# Swapping side chains on a minibinder against an archaeal DUF424 protein

The surface this binder covers is mostly β-strand, with neighbouring loops and the C-terminal tail of the target, a DUF424 family protein from Archaea. The binder is a helical miniprotein of 77 residues. All structures here are predicted, and every change in binding is a computer model's judgement of those interfaces rather than a measurement.

Target sequence: MFILKIHKADNSQVVSVCDSDIVGKVFEEKGIVLDISKSFYSGKEKAIDDVISAISASGSAIIIGNTITAELEKRGIISESHISSIAGQRYAMIFRL

Starting binder: GREEEREFRRRKREFLREILDILEGRRSIGDAPPVMAEFRDVIRRDPELREVYRLYRSVRSPAERRRLARKIKRLLQ

Predicted structure:
């Protein structure tokens, strides 16, 4: 299962999603930081289909975790070339301009 | 007018500083999509910012991160 949070900024939405088992952690490697210590505190547990719907509706996303990235890659939502890693955690970003 | 140009330059510099902070580890990489969304209007209008946006999306290595950070620092001078 996954934890989903929607962030609204002026005229846009960004979806944040992570594997539920890494919520509350901070990952740091080679001078970059991926901090999810408080990002998902108010997030909701969602199955993969709800996650996909939210990403599609938003167009912008931060996707964190080895399970969620594998699921989205398998379904063609993200590609391997767009997946990065930090301290053993895979992540991907979808940007909409 | 002159005031609109000054505001645009202020927002351009603000965007660049926020991306630089992320690239140099002072802010979480998870902040990048919200920052890009917040500054979408200035990014669309400015070829230099569009290039920064494109480069950020393609960065994969520490060397590429340092190279982009140096580029941003030059733009901020």
């Amino acid at each position: 299962m996954f934890i989903l949070k929607i962030h609204k900024a002026d005229n846009s939405q960004v979806v944040s999603v992570c594997d539920s088992d890494i919520v509350g952690k901070v990952f740091e490697e080679k001078g970059i930081v991926l901090d999810i210590s408080k990002s998902f505190y108010s997030g909701k547990e969602k199955a993969i289909d709800d996650v996909i719907s939210a990403i599609s509706a938003s167009g912008s996303a931060i996707i964190i975790g080895n399970t969620i990235t594998a699921e989205l890659e398998k379904r063609g939502i993200i590609s391997e070339s767009h997946i990065s890693s930090i301290a053993g955690q895979r992540y991907a970003m979808i940007f909409r301009l | 007018g002159r005031e609109e140009e000054r505001e645009f330059r202020r927002r351009k510099r603000e965007f660049l500083r926020e991306i630089l902070d992320i690239l140099e580890g002072r802010r979480s990489i998870g902040d990048a999509p919200p920052v890009m969304a917040e500054f979408r209007d200035v990014i669309r209008r400015d070829p230099e910012l569009r290039e920064v946006y494109r480069l950020y999306r393609s960065v994969r290595s520490p060397a590429e991160r340092r190279r982009l950070a140096r580029k941003i620092k030059r733009l901020l001078q």

At the start, the binder's Gly25 and Ile29 form backbone hydrogen bonds with target Gly31 and Val33. The binder's second and third helices gather around target Met93, Phe95 and Leu97. Each trial alters the reference, meaning the best binder so far, and is compared with it.

## Trial 1: p.Met36Phe and p.Asp41Ser

Together, p.Met36Phe and p.Asp41Ser are predicted to be helpful. In the second helix, Met36 lies against target Phe95, while its replacement reaches target Met93 too, plausibly because a broad ring covers more of this greasy patch. Binder position 41 has no steady contact either way. Nearby contacts also shift, and neither swap can take sole credit. Both enter the reference.

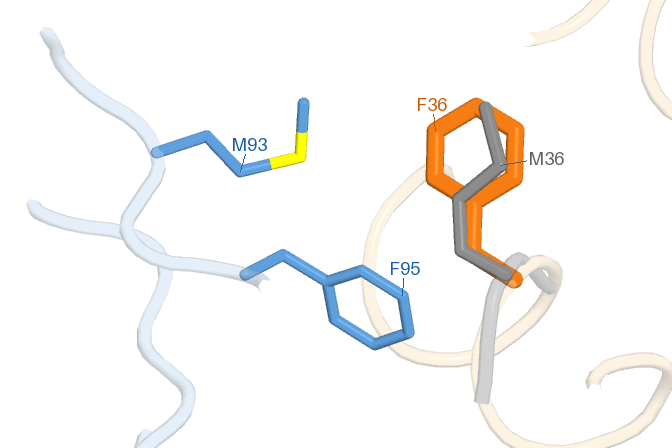
Close-up of p.Met36Phe with target Met93 and Phe95, showing the old side chain in gray, the new one in orange and the target's residues in blue. The close-ups each come from a single predicted structure, whose polar contacts are dashed; the discussion ignores those that don't recur across predictions.

## Trial 2: p.Ile43Val

With p.Ile43Val, predicted affinity falls sharply. Valine is a methyl group smaller, yet this second-helix position still touches target Leu97. Elsewhere the binder loses contacts from Phe36 to target Met93 and from Pro34 to target His7, while gaining others. These changes do not clearly account for so large a drop. The reference keeps isoleucine.

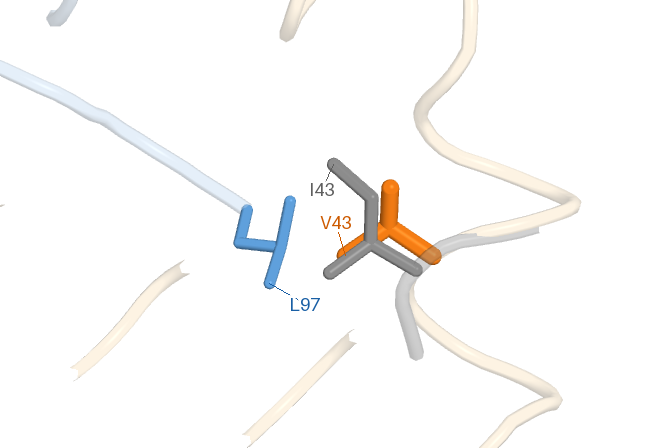
Close-up of p.Ile43Val with target Leu97.

## Trial 3: p.Phe15Leu, p.Pro34Met and p.Arg57Lys

Combining p.Phe15Leu, p.Pro34Met and p.Arg57Lys increases predicted affinity. Near the start of the second helix, Pro34 touches target His7 and Val14, and the longer, flexible methionine extends that to Ala9 and Phe40. In the third helix, Arg57 contacts target Met93 and hydrogen-bonds to the backbone of target Phe95, whereas lysine simply rests on Phe95. Binder position 15 makes no lasting contact.

Methionine's reach is an attractive explanation, though it is not tested alone. All three swaps are carried forward.

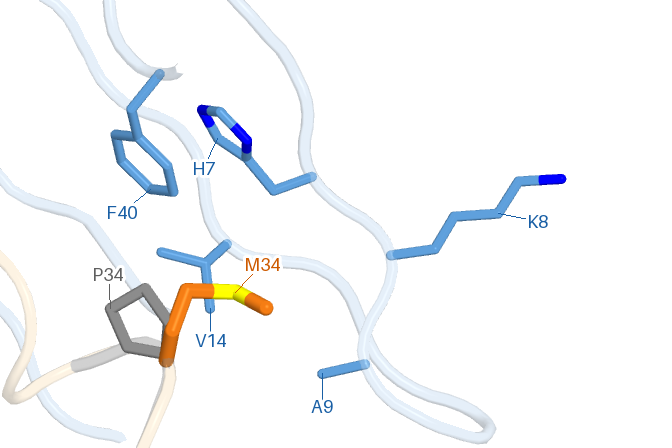
Close-up of p.Pro34Met with target His7, Lys8, Ala9, Val14 and Phe40.

## Trial 4: p.Arg27Pro, p.Pro33Met and p.Phe36Arg

The set p.Arg27Pro, p.Pro33Met and p.Phe36Arg is predicted to be very harmful. The model cannot place this binder with confidence, so there are no new contacts to interpret. In the reference, binder Pro33 nestles against target Ala61, Ile62, Met93 and Phe95, binder Phe36 meets Phe95, and the loop residue Arg27 only grazes target Val33. A stiffened loop, a longer side chain at 33 or a charge beside the hydrophobic patch could each be responsible. None is kept.

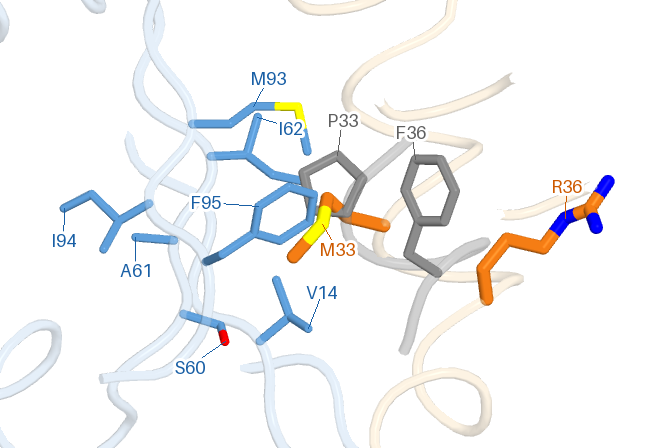
Close-up of p.Pro33Met and p.Phe36Arg with target Val14, Ser60, Ala61, Ile62, Met93, Ile94 and Phe95.

## Trial 5: p.Tyr56Phe

Predicted affinity rises with p.Tyr56Phe. Both rings sit against target Phe95 from the third helix, and binder Pro62 now also meets target Lys30. The swap removes only a hydroxyl, which suggests that this spot prefers a nonpolar ring: a hydroxyl is costly to shield from water unless it finds a partner. Phe56 joins the reference.

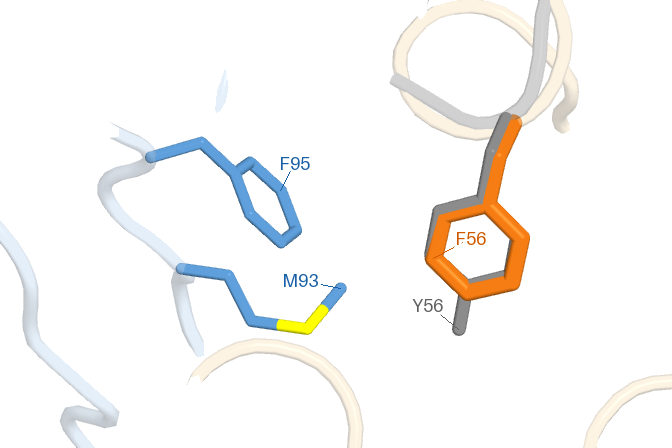
Close-up of p.Tyr56Phe with target Met93 and Phe95.

## Trial 6: p.Gly30Ala and p.Glu38Arg

Pairing p.Gly30Ala with p.Glu38Arg lowers predicted affinity. In the second helix, Gly30 sits just within reach of target Leu34, Tyr41 and Ile62, and alanine's methyl presses on Ile62. Binder Glu38 rests on target Ala9, while arginine only brushes Ala9 and Asp10. Crowding at 30 or lost packing at 38 might explain the result, and the pair is dropped.

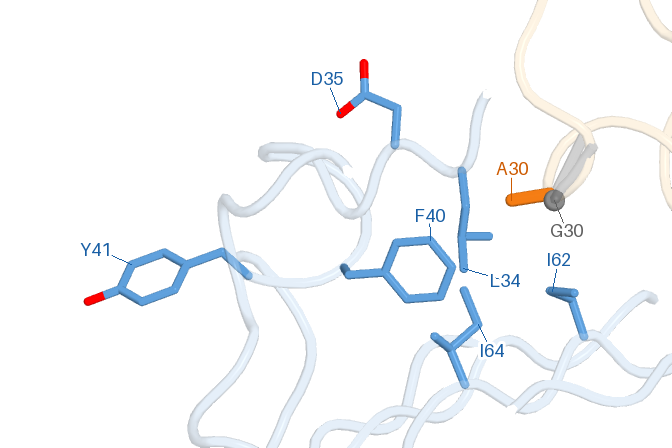
Close-up of p.Gly30Ala with target Leu34, Asp35, Phe40, Tyr41, Ile62 and Ile64.

## Trial 7: p.Pro33Phe, p.Arg40Val and p.Arg65Trp

When p.Pro33Phe, p.Arg40Val and p.Arg65Trp go in together, predicted affinity decreases steeply. Binder Phe33 retains target Ile62 and Phe95 but trades Ala61 and Met93 for His7, Val14, Ser16 and Phe40. Binder Val40 still touches target Leu97, and Trp65 in the fourth helix adds target Ile86 to Ile32.

Meanwhile binder Ile29 leaves target Met93, Phe56 moves from target Phe95 to Met93, and Arg44 loses its hydrogen bond to target Leu97. The new bulk may be displacing established packing. The reference stands.

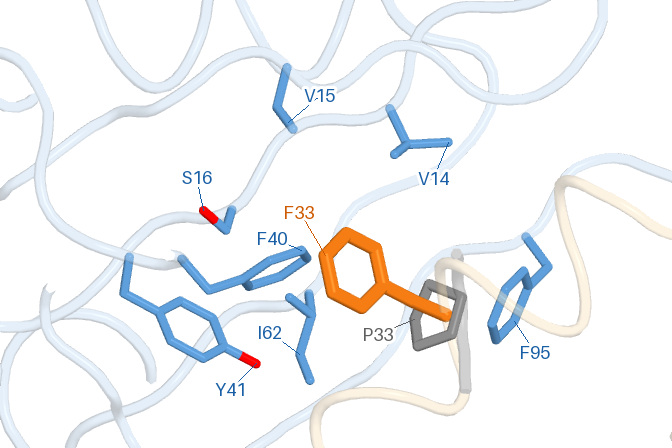
Close-up of p.Pro33Phe with target Val14, Val15, Ser16, Phe40, Tyr41, Ile62 and Phe95.

## Trial 8: p.Pro33Tyr, p.Arg50Glu and p.Phe56Tyr

A large fall in predicted affinity follows p.Pro33Tyr, p.Arg50Glu and p.Phe56Tyr. Binder Tyr33 gains target Val14 and Phe40 but gives up Phe95. In the third helix, Tyr56 and Lys57 also lose Phe95, and Glu50 skims target Leu97, where arginine has no steady contact.

Larger residues at 33 repeatedly accompany heavy losses, suggesting a space suited to compact proline. However, the company here includes undoing the favourable swap at 56. All three are discarded.

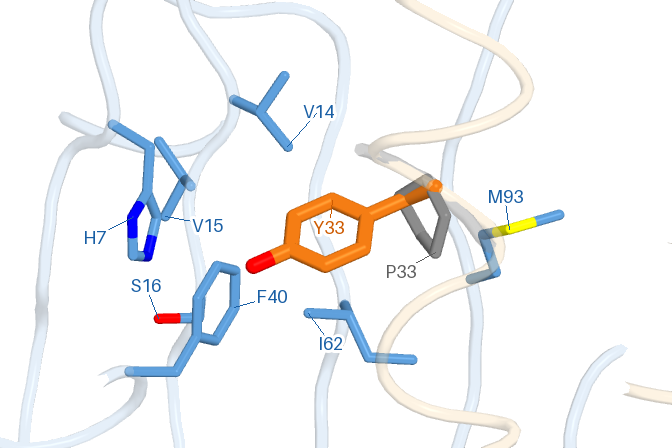
Close-up of p.Pro33Tyr with target His7, Val14, Val15, Ser16, Phe40, Ile62 and Met93.

## Trial 9: p.Glu24Met and p.Arg44Phe

The swaps p.Glu24Met and p.Arg44Phe are predicted to be harmless. Binder position 24, in the first helix, hardly reaches target Gly31 with either side chain. In the second helix, Phe44 replaces arginine's hydrogen bond to the backbone of target Leu97 with nonpolar contact to that residue. This may be an even trade, and the reference is unchanged.

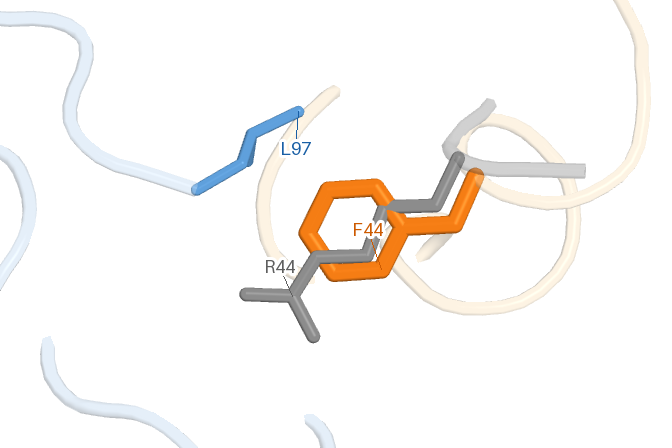
Close-up of p.Arg44Phe with target Leu97.

## Trial 10: p.Arg40Leu

On its own, p.Arg40Leu is predicted to be harmful. Both side chains reach target Leu97 from the second helix, but binder Arg44 loses its hydrogen bond there, as it does in the design containing Val40. Leu97 ends the target chain, so a long, positive side chain may suit its terminal carboxylate better than a purely greasy one. Arg40 stays.

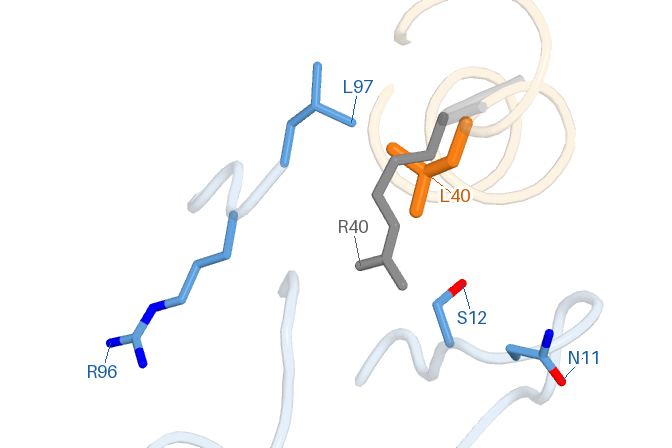
Close-up of p.Arg40Leu with target Asn11, Ser12, Arg96 and Leu97.

## Trial 11: p.Ser28Val

Introducing p.Ser28Val makes predicted affinity fall a long way. Ser28, in the loop before the second helix, touches target Asp35 and hydrogen-bonds to its backbone. Valine touches both Asp35 and target Val33, but has no hydroxyl and loses the bond. Leaving a backbone group without its partner probably costs more than the added packing returns, so serine remains.

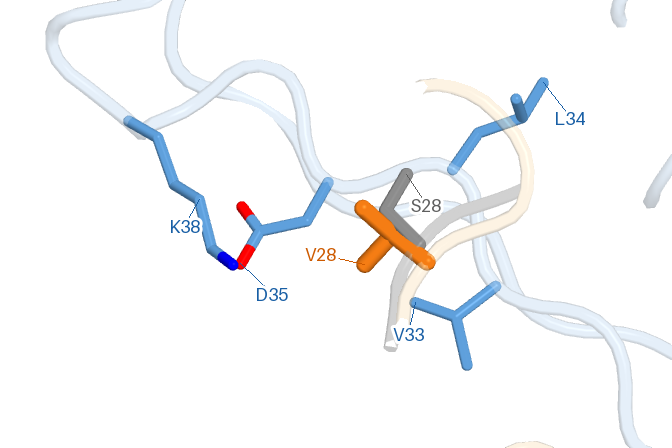
Close-up of p.Ser28Val with target Val33, Leu34, Asp35 and Lys38.

## Trial 12: p.Lys57Gln

Predicted affinity holds steady with p.Lys57Gln. Glutamine lies against target Phe95 just as lysine does, suggesting that this third-helix contact relies on the side chain's carbon stem more than its charge. With nothing gained, the reference retains lysine.

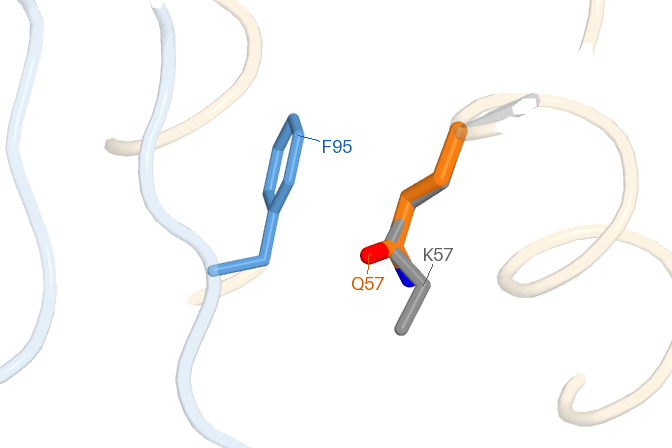
Close-up of p.Lys57Gln with target Phe95.

## Trial 13: p.Ala37Glu, p.Arg60Lys and p.Arg65Glu

Taken together, p.Ala37Glu, p.Arg60Lys and p.Arg65Glu decrease predicted affinity. In the second helix, Ala37 makes only glancing contact, whereas glutamate hydrogen-bonds to target Ser12 and lies against Val14 and Phe95. In the loop after the third helix, Lys60 preserves arginine's bond to the backbone of target Ser81 but loses the one to Ser84. Binder position 65 stays on target Ile32.

Binder Pro33 also loses target Phe95, and Arg40 shifts from target Leu97 to Phe95. Placing a charge among hydrophobic residues may outweigh the new bond, but the causes cannot be separated. The set is rejected.

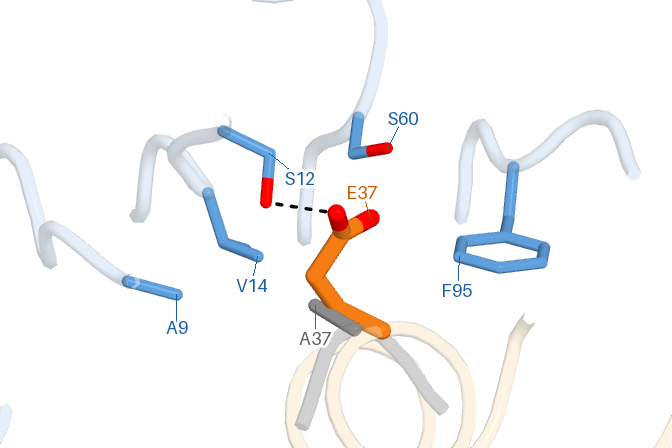
Close-up of p.Ala37Glu with target Ala9, Ser12, Val14, Ser60 and Phe95.

## Trial 14: p.Ile43Val

Tried on the current reference, p.Ile43Val is predicted to be harmless. Valine again maintains the contact with target Leu97, this time without changes elsewhere. The contrast with Trial 2 suggests that the cost depends on the rest of the binder, or reflects variability in the prediction. Isoleucine is retained.

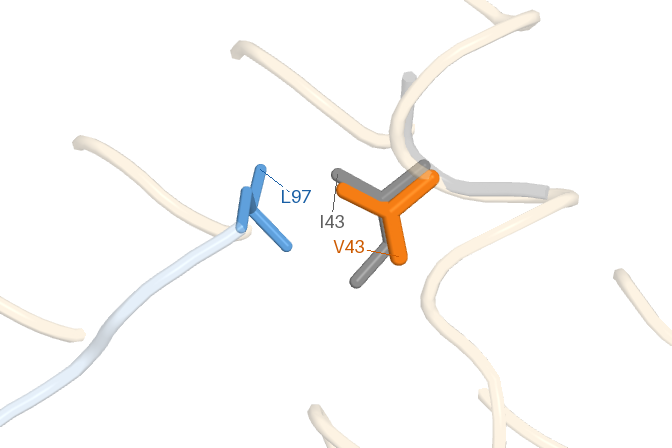
Close-up of p.Ile43Val with target Leu97.

## Trial 15: p.Met34Leu and p.Phe56Tyr

Predicted affinity falls under p.Met34Leu and p.Phe56Tyr. The shorter, branched Leu34 keeps target Val14 and Phe40 but misses His7 and Ala9. Binder Tyr56 still meets target Phe95, though Pro62 loses target Lys30 and Arg60 loses its bond to target Ser81. Restoring the hydroxyl could explain the decrease alone, so leucine's share is uncertain. Neither swap is adopted.

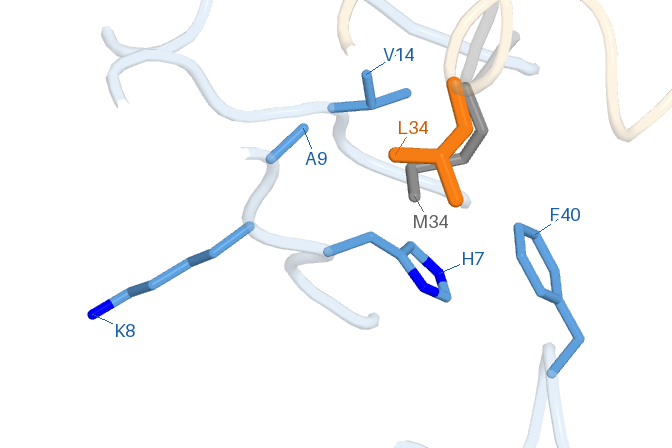
Close-up of p.Met34Leu with target His7, Lys8, Ala9, Val14 and Phe40.

## Trial 16: p.Gly30Leu

The single swap p.Gly30Leu is predicted to be strongly harmful. Where glycine has only faint contact, leucine presses against target Leu34, Tyr41, Ile62, Ile64 and Tyr91. Yet binder Gly25 loses its backbone hydrogen bond to target Gly31, and Pro33 leaves target Ala61. The side chain seems to wedge the partners apart, which fits the milder loss in the design with alanine here. Glycine stays.

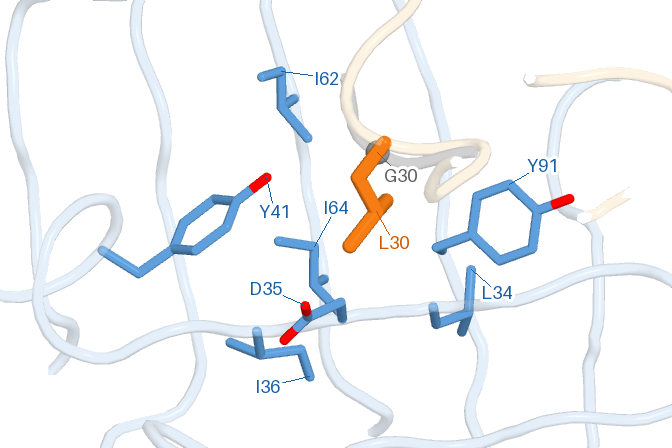
Close-up of p.Gly30Leu with target Leu34, Asp35, Ile36, Tyr41, Ile62, Ile64 and Tyr91.

## Trial 17: p.Leu23Val and p.Phe36Trp

With p.Leu23Val and p.Phe36Trp, predicted affinity decreases. Binder position 23, in the first helix, remains at the fringe of target Gly31 and Ile32. Trp36 touches target Phe95 as phenylalanine does, and binder Tyr53 even gains a hydrogen bond to that residue's backbone. The contacts leave the loss unexplained, and the pair is set aside.

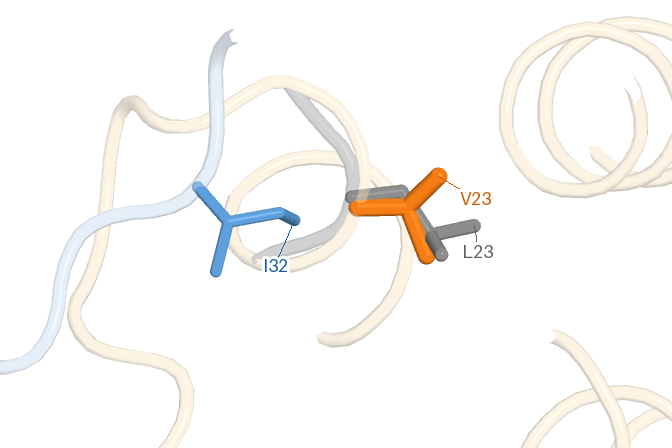
Close-up of p.Leu23Val with target Ile32.

## Trial 18: p.Arg27Leu and p.Phe36Met

Making p.Arg27Leu and p.Phe36Met leaves predicted affinity about level. The loop position 27 still only grazes target Val33, and binder Met36 takes over the contact with target Phe95. An aromatic ring at 36 therefore looks optional in this setting, another reason not to credit it alone for Trial 1. The reference is kept.

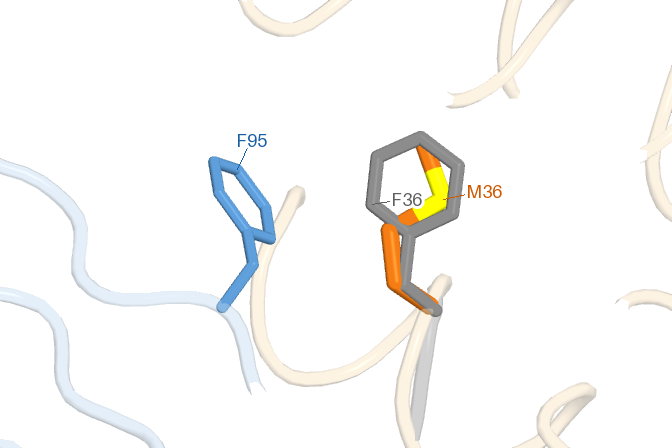
Close-up of p.Phe36Met with target Phe95.

## What this target wants from a binder

The best design comes from Trial 5 and carries p.Phe15Leu, p.Pro34Met, p.Met36Phe, p.Asp41Ser, p.Tyr56Phe and p.Arg57Lys. Its predicted affinity is far higher than the starting binder's, and its interface is modelled with confidence.

Final binder: GREEEREFRRRKRELLREILDILEGRRSIGDAPMVFAEFRSVIRRDPELREVYRLFKSVRSPAERRRLARKIKRLLQ

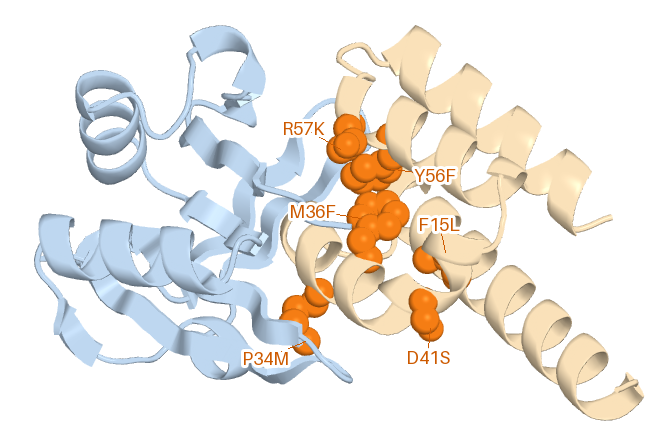
The whole final complex, with the target in pale blue, the binder in pale orange and the side chains that differ from the start as orange spheres.

The predictions favor a close fit along the target's Gly31 to Asp35 stretch, with backbone hydrogen bonds from binder Gly25 and Ile29, a small hydrogen-bonding serine at 28, and glycine at 30. Around target Met93 and Phe95, they favor nonpolar binder residues: phenylalanine over tyrosine at 56, and phenylalanine or methionine at 36. Compact Pro33 and the far-reaching Met34 also look well suited, although that evidence comes from combined swaps.

At target Leu97, the predictions prefer binder Arg40 to leucine, while positions 44 and 57 allow some variety and valine at 43 gives mixed results. Binder Arg60, bonded to target Ser81 and Ser84, appears worth preserving. The clearest things to avoid are bulk at 30 and losing the hydroxyl at 28, with large side chains at 33 also suspect. On this surface, added contacts often accompany lower predicted affinity when existing hydrogen bonds or packing are lost.